# A nanobody against an EthD domain-containing protein

The starting design was a nanobody modelled against the helices of an EthD domain-containing protein from leotiomyceta, with its third binding loop, CDR3, reaching into a hydrophobic pocket.

Target sequence: MATVILQYPVGHDFDIEYYVKTHLPIADKVWGPEGLKSWEVIKLGGESPYQIYTVLKWESAAAFQKAAVSEGAKVVQDDVKNFTTAAPVLVFGEAVGAS

Starting nanobody: QVQLVESGGGLVQPGGSLRLSCAASGRGFSYYGMNWVRQPPGKGLEWVSGIMAGNGVTTYADSVEGRFTIIRDNDKKMVYLQMTSLKTEDTAVYYCAKGASFSSDPGNLYEGQGTQVTVSS

All structures and binding effects described here were computed, not measured. Numbering runs sequentially along each chain and follows no antibody scheme.

Binder F102 sat in the pocket, among target L6, W31, F64, P88 and L90, while neighbouring loop residues hydrogen-bonded to target Q77. Binder N35, W47, M52 and T59 lay along the target helix from A61 to V69, and binder N55 and V57 met target F92. Each mutant was compared with the parent sequence, the highest-ranked design at that point.

## T59->W + G99->L + S103->V

Binder T59 touched target A61 and A62 and hydrogen-bonded to Q65. Binder G99 grazed target A68 and V69, while S103 met target A87 and, through its backbone, Q77. Were the binder to take on these substitutions, the predicted result would be a loss of binding. No reliable pose emerged. All three side chains grew, suggesting crowding, but none could be blamed individually.

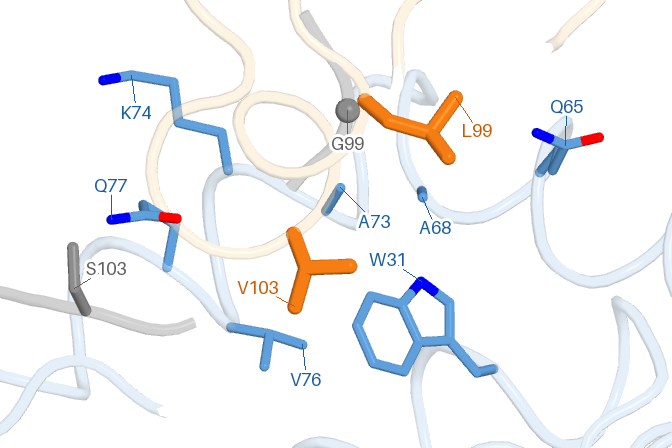
S103->V and G99->L overlaid on the parent's pose near target A68 and Q77, with old side chains gray, new ones orange and target residues blue. Here and below, any dashes link polar atoms that lie close in one sampled model; the text follows the consensus of the predictions, so the two can differ.

## N35->Q + L109->T

Binder N35 rested against target V69, and L109 brushed target A68 and S70. With N35->Q + L109->T, the binder was expected to bind less avidly. Its placement was uncertain, so contacts could not explain the loss.

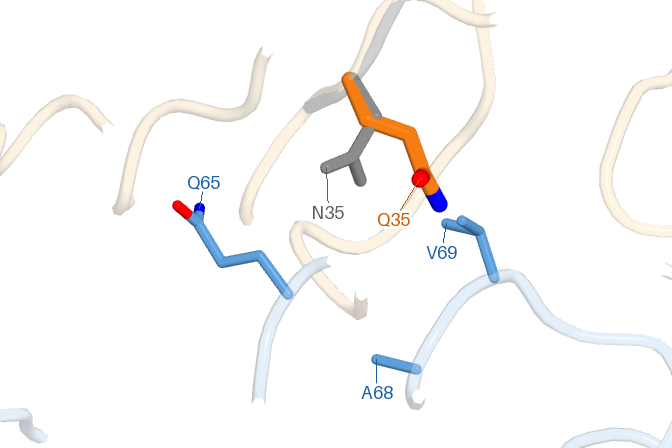
N35->Q overlaid on the parent's pose, beside target Q65, A68 and V69.

## Y31->R + S104->P

Binder Y31 had no lasting contact with the target, while S104 lay against target K81. This mutant was classified by prediction as affinity-enhancing and became the parent sequence. R31 also stayed clear, but P104 kept target K81 and added V80, T85 and A86, and the binder's F102 backbone gained a hydrogen bond to target Q77. Broader packing by proline was the likelier cause, although neither substitution was tested alone.

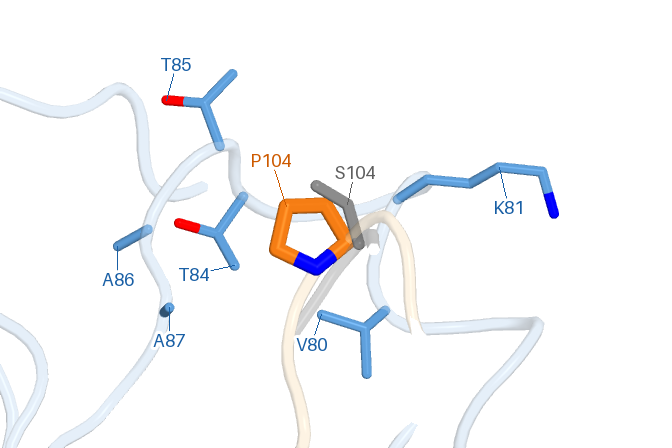
S104->P among target V80, K81, T85 and A86.

## I51->K + F102->W

Binder I51 skimmed target Q65, and F102 occupied the pocket. Were the binder to adopt both substitutions, predicted binding would be about the same, so the parent sequence stood. W102 additionally reached target L56, V76 and V80 and hydrogen-bonded to target H23, while binder L109 lost target V69. The pocket apparently had room for a larger ring, but more contacts brought no net gain.

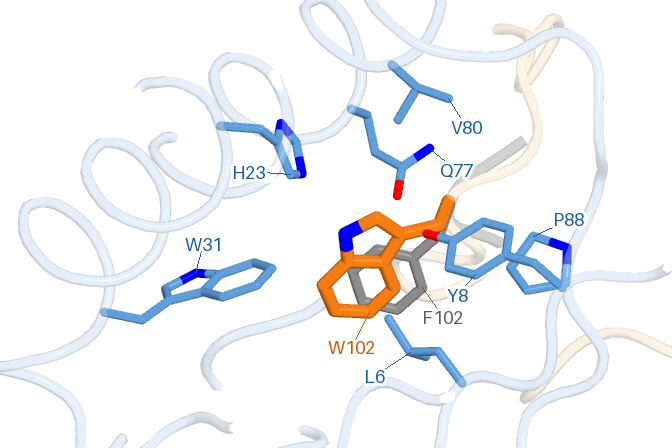
F102->W among target L6, Y8, H23, W31 and P88.

## M52->R + G99->I

Binder M52 nestled against target F64, Q65 and F92, and G99 just reached target V69. With M52->R + G99->I, the binder was predicted to bind far less avidly. It could not be placed reliably. Either burying a charge beside aromatic rings or adding bulk in place of glycine might have been responsible.

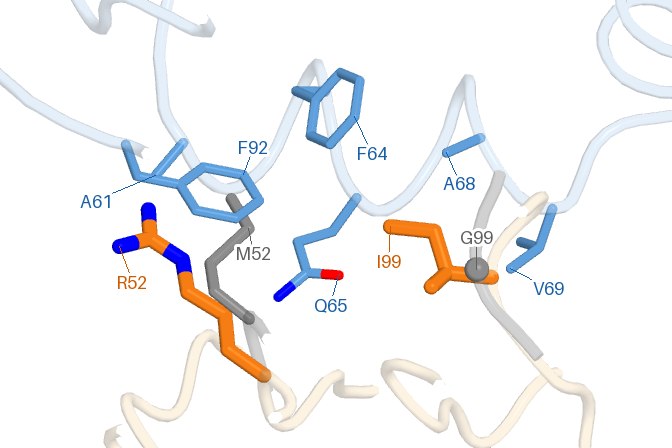
M52->R and G99->I near target F64, Q65, V69 and F92.

## M34->N + P104->Q

Binder M34 made only glancing contact with target Q65, while P104 covered target V80, K81, T85 and A86. The computed classification was roughly affinity-neutral, and the mutant was not kept. Q104 retained most of that packing and hydrogen-bonded to the backbone of target T84. Covering this patch therefore seemed to matter more than proline's rigidity.

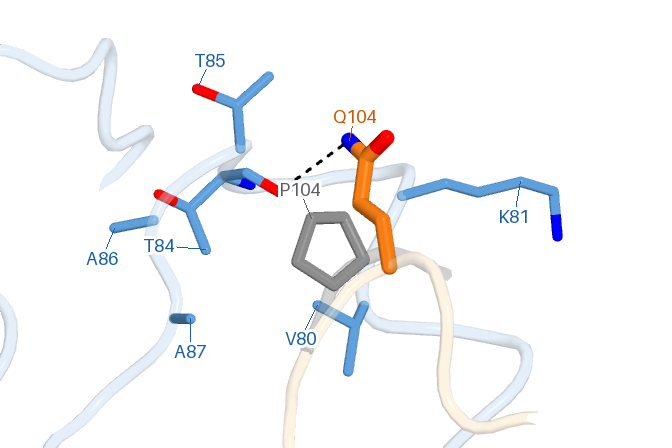
P104->Q beside target V80, K81, T84 and T85.

## T59->H

In this parent sequence, binder T59 rested on target A61, A62 and Q65. Were the binder to take on T59->H, the modelled result would be weaker binding. H59 hydrogen-bonded to target Q65 but packed only against A62, which binder W47 no longer touched. The ring probably fitted the helix less snugly than compact threonine.

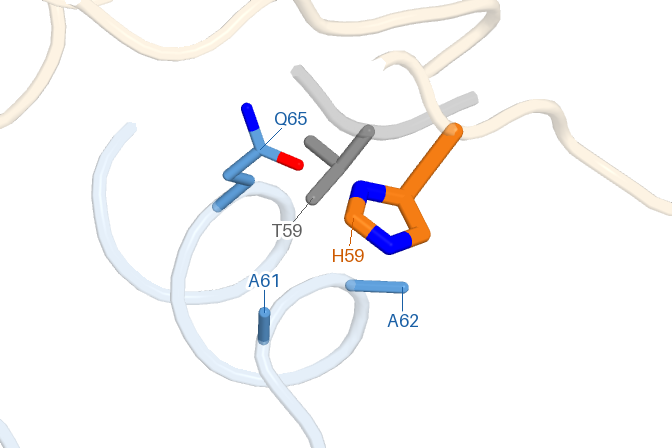
T59->H facing target A61, A62 and Q65.

## A100->N + S103->F + L109->N

Binder A100, S103 and L109 touched target A68, A87 and V69, respectively. With these substitutions, the binder was expected to hold the target less tightly. No dependable pose was found. Polar amides facing nonpolar residues, or the bulk of phenylalanine, were possible causes.

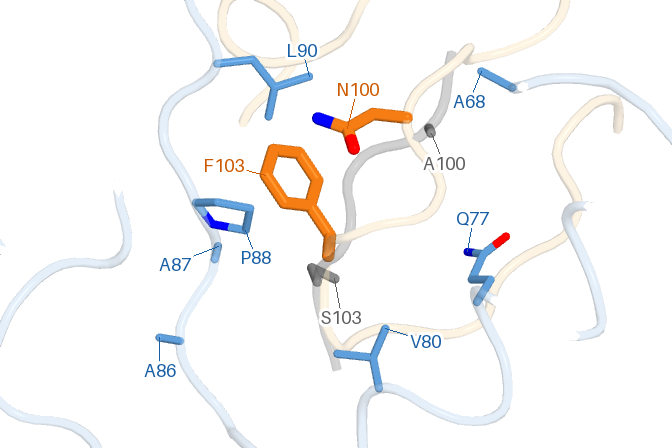
S103->F and A100->N near target A68, Q77 and A87.

## R31->W + N35->F

Binder R31 had no persistent target partner, whereas N35 met target V69. The prediction classed this mutant as strongly affinity-reducing, and its pose was unresolved. Both mutants that enlarged binder N35 fared worse, hinting at limited room there, though each carried another substitution.

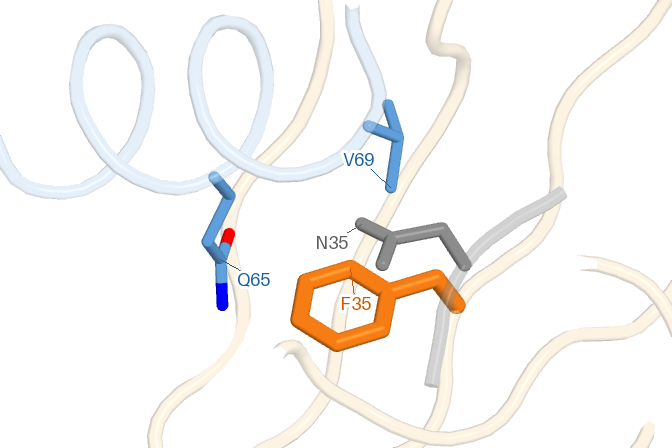
N35->F beside target Q65 and V69.

## M52->F + S103->G

Binder M52 contacted target F64, Q65 and F92, and S103 touched target A87. Were the binder to take on this pair, little change in binding would be expected, and the parent sequence was retained. F52 kept methionine's partners and added target V4. G103 lost target A87 but made a backbone hydrogen bond to Q77, while binder P104 lost target V80. Gains and losses may have cancelled.

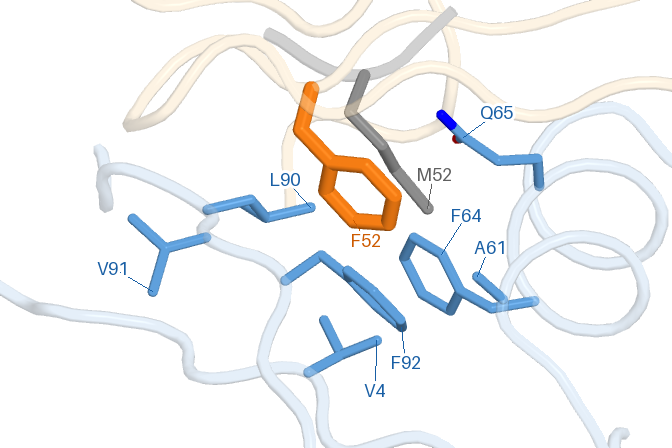
M52->F among target V4, F64, Q65 and F92.

## R31->T + G50->N + F102->Q

Binder R31 stood clear of the target, G50 grazed target Q65, and F102 sat in the pocket. With these substitutions, the binder was predicted to bind much less avidly. No trustworthy pose remained. Polar glutamine would be a poor match for the hydrophobic pocket, but crowding at binder position 50 could also have contributed.

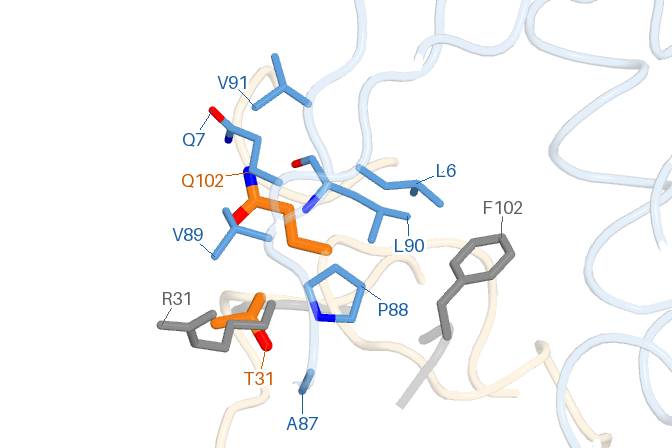
F102->Q and R31->T overlaid on the parent's pose, with target L6, P88 and L90.

## S101->D

Binder S101 lay at the fringe of target Q77, P88 and L90. This mutant was computed to be affinity-enhancing and became the parent sequence. D101 hydrogen-bonded to target Q77, and the backbones of binder A100 and target A68 formed a hydrogen bond. Aspartate may have steadied the loop, although similar bonds had appeared in mutants that did not improve.

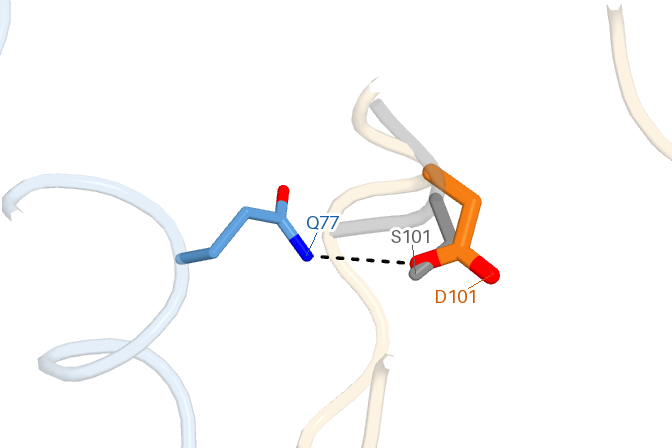
S101->D beside target Q77.

## P106->G

Binder P106 leaned on target Q77. Were the binder to take on P106->G, predicted binding would hardly change, so proline stayed. G106 scarcely reached that glutamine, suggesting that proline's packing contributed little.

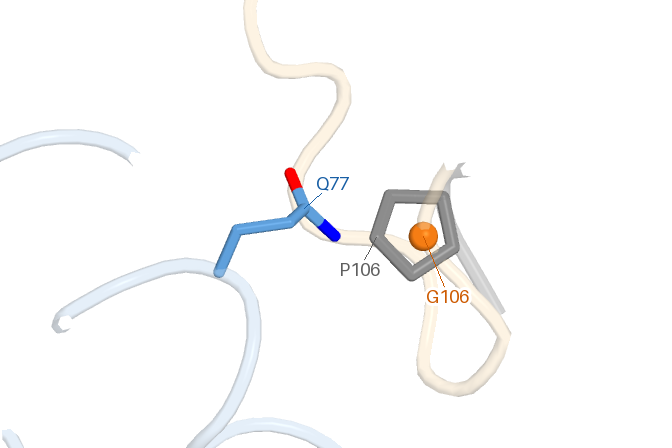
P106->G beside target Q77.

## G50->S

Binder G50 made marginal contact with target Q65. With G50->S, the binder was expected to bind less avidly. Yet S50 pressed against target Q65, and binder V37 gained target V69. These contacts did not explain the loss, though even a small side chain may have crowded the helix.

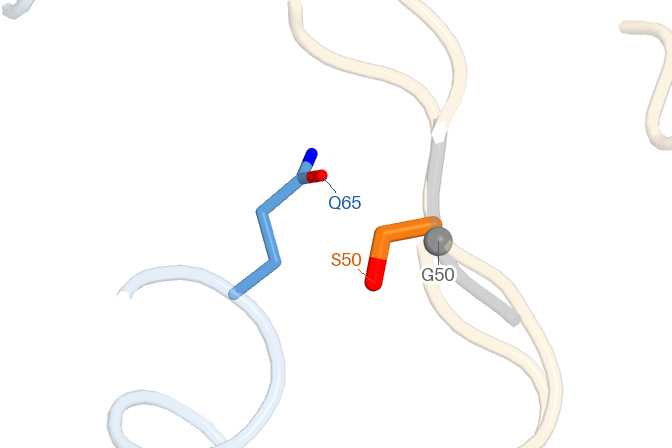
G50->S facing target Q65.

## T59->L

Binder T59 fitted against target A61, A62 and Q65, hydrogen-bonding to the last. The predicted classification for T59->L was strongly affinity-reducing. Leucine kept the same neighbours but could not form the hydrogen bond. Since histidine had made such a bond and still fared worse, the site probably favored threonine's small size and hydroxyl together.

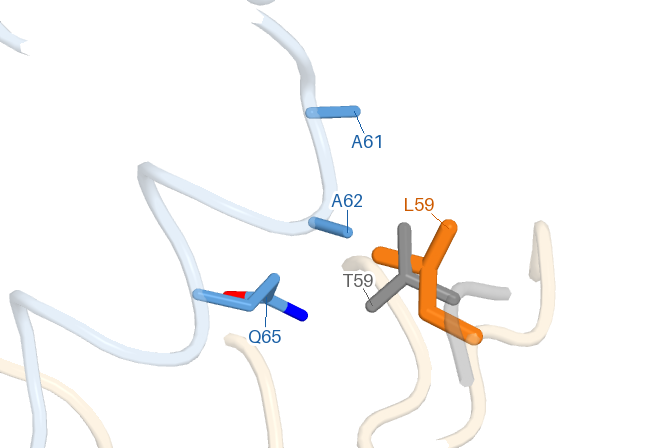
T59->L against target A61, A62 and Q65.

## M52->N + A100->V + P106->Q

Binder M52 touched target Q65 and F92, A100 met target A68 and Q77, and P106 rested on target Q77. Were the binder to take on all three substitutions, the predicted result would be improved binding, and this mutant became the parent sequence. N52 and the binder's V57 backbone hydrogen-bonded to target Q65, while binder N55 gained packing against target F92. V100 kept alanine's contacts and reached target W31, whereas Q106 only brushed target Q77. Better polar pairing and fuller hydrophobic packing were both plausible causes, but their contributions could not be separated.

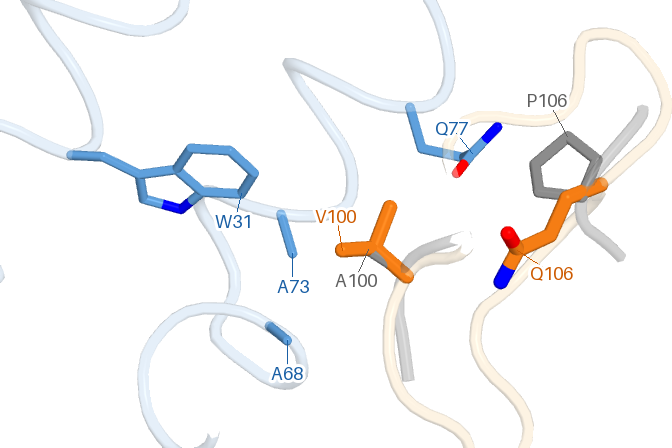
A100->V and P106->Q near target W31, A68, A73 and Q77.

## G50->E + D101->S

Binder G50 skimmed target Q65, and the D101 backbone hydrogen-bonded to target Q77. With G50->E + D101->S, the binder was predicted to bind far less avidly. It had no well-defined pose. The single substitutions suggested that both were costly, since aspartate had outperformed serine at position 101 and even serine had been unfavorable at position 50.

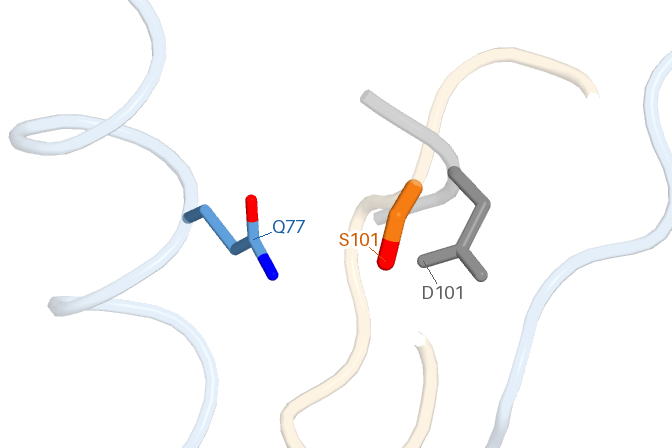
D101->S beside target Q77.

## F102->Y

Binder F102 lay among target L6, W31, V76, P88 and L90, with its backbone bonded to Q77. This mutant was classified by prediction as affinity-reducing. Y102 lost target V76 but kept the other contacts. Its hydroxyl may have been buried without a partner, whereas tryptophan had found one in target H23.

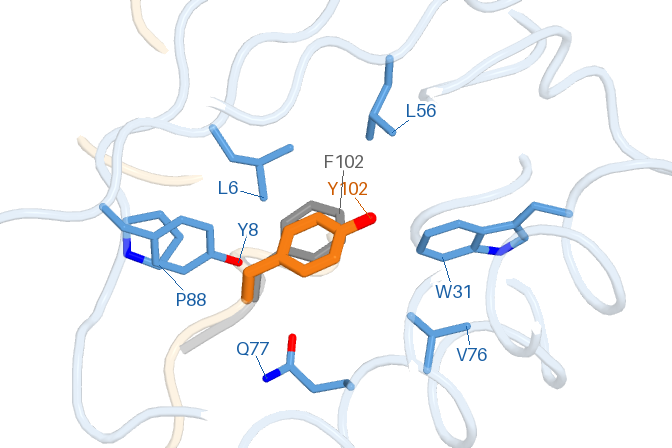
F102->Y among target L6, Y8, W31, V76 and P88.

## The resulting design and the target's preferences

The best design carried Y31->R + M52->N + A100->V + S101->D + S104->P + P106->Q. Its predicted binding ranked far above that of the start, and its interface was modelled with confidence.

Final nanobody: QVQLVESGGGLVQPGGSLRLSCAASGRGFSRYGMNWVRQPPGKGLEWVSGINAGNGVTTYADSVEGRFTIIRDNDKKMVYLQMTSLKTEDTAVYYCAKGVDFSPDQGNLYEGQGTQVTVSS

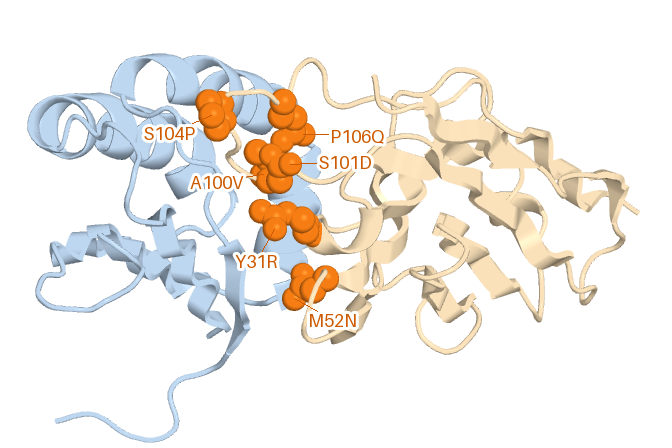
The final complex, with the target pale blue, the binder pale orange and side chains that differ from the start as orange spheres.

In CDR3, the predictions favored phenylalanine at binder position 102 for the pocket lined by target L6, W31, P88 and L90, with tryptophan apparently tolerated. They favored aspartate at 101, within a stretch of backbone that hydrogen-bonded to target Q77, and proline or glutamine at 104 to cover target V80 and T85. Valine at binder position 100 and asparagine at 52 suited target W31 and Q65, respectively, although they were only tested together.

Along the target helix, the predictions favored compact binder residues: threonine at 59, glycine at 50 and, less certainly, asparagine at 35 and glycine at 99. They argued against enlarging these positions, and against placing an unpaired polar group in the pocket.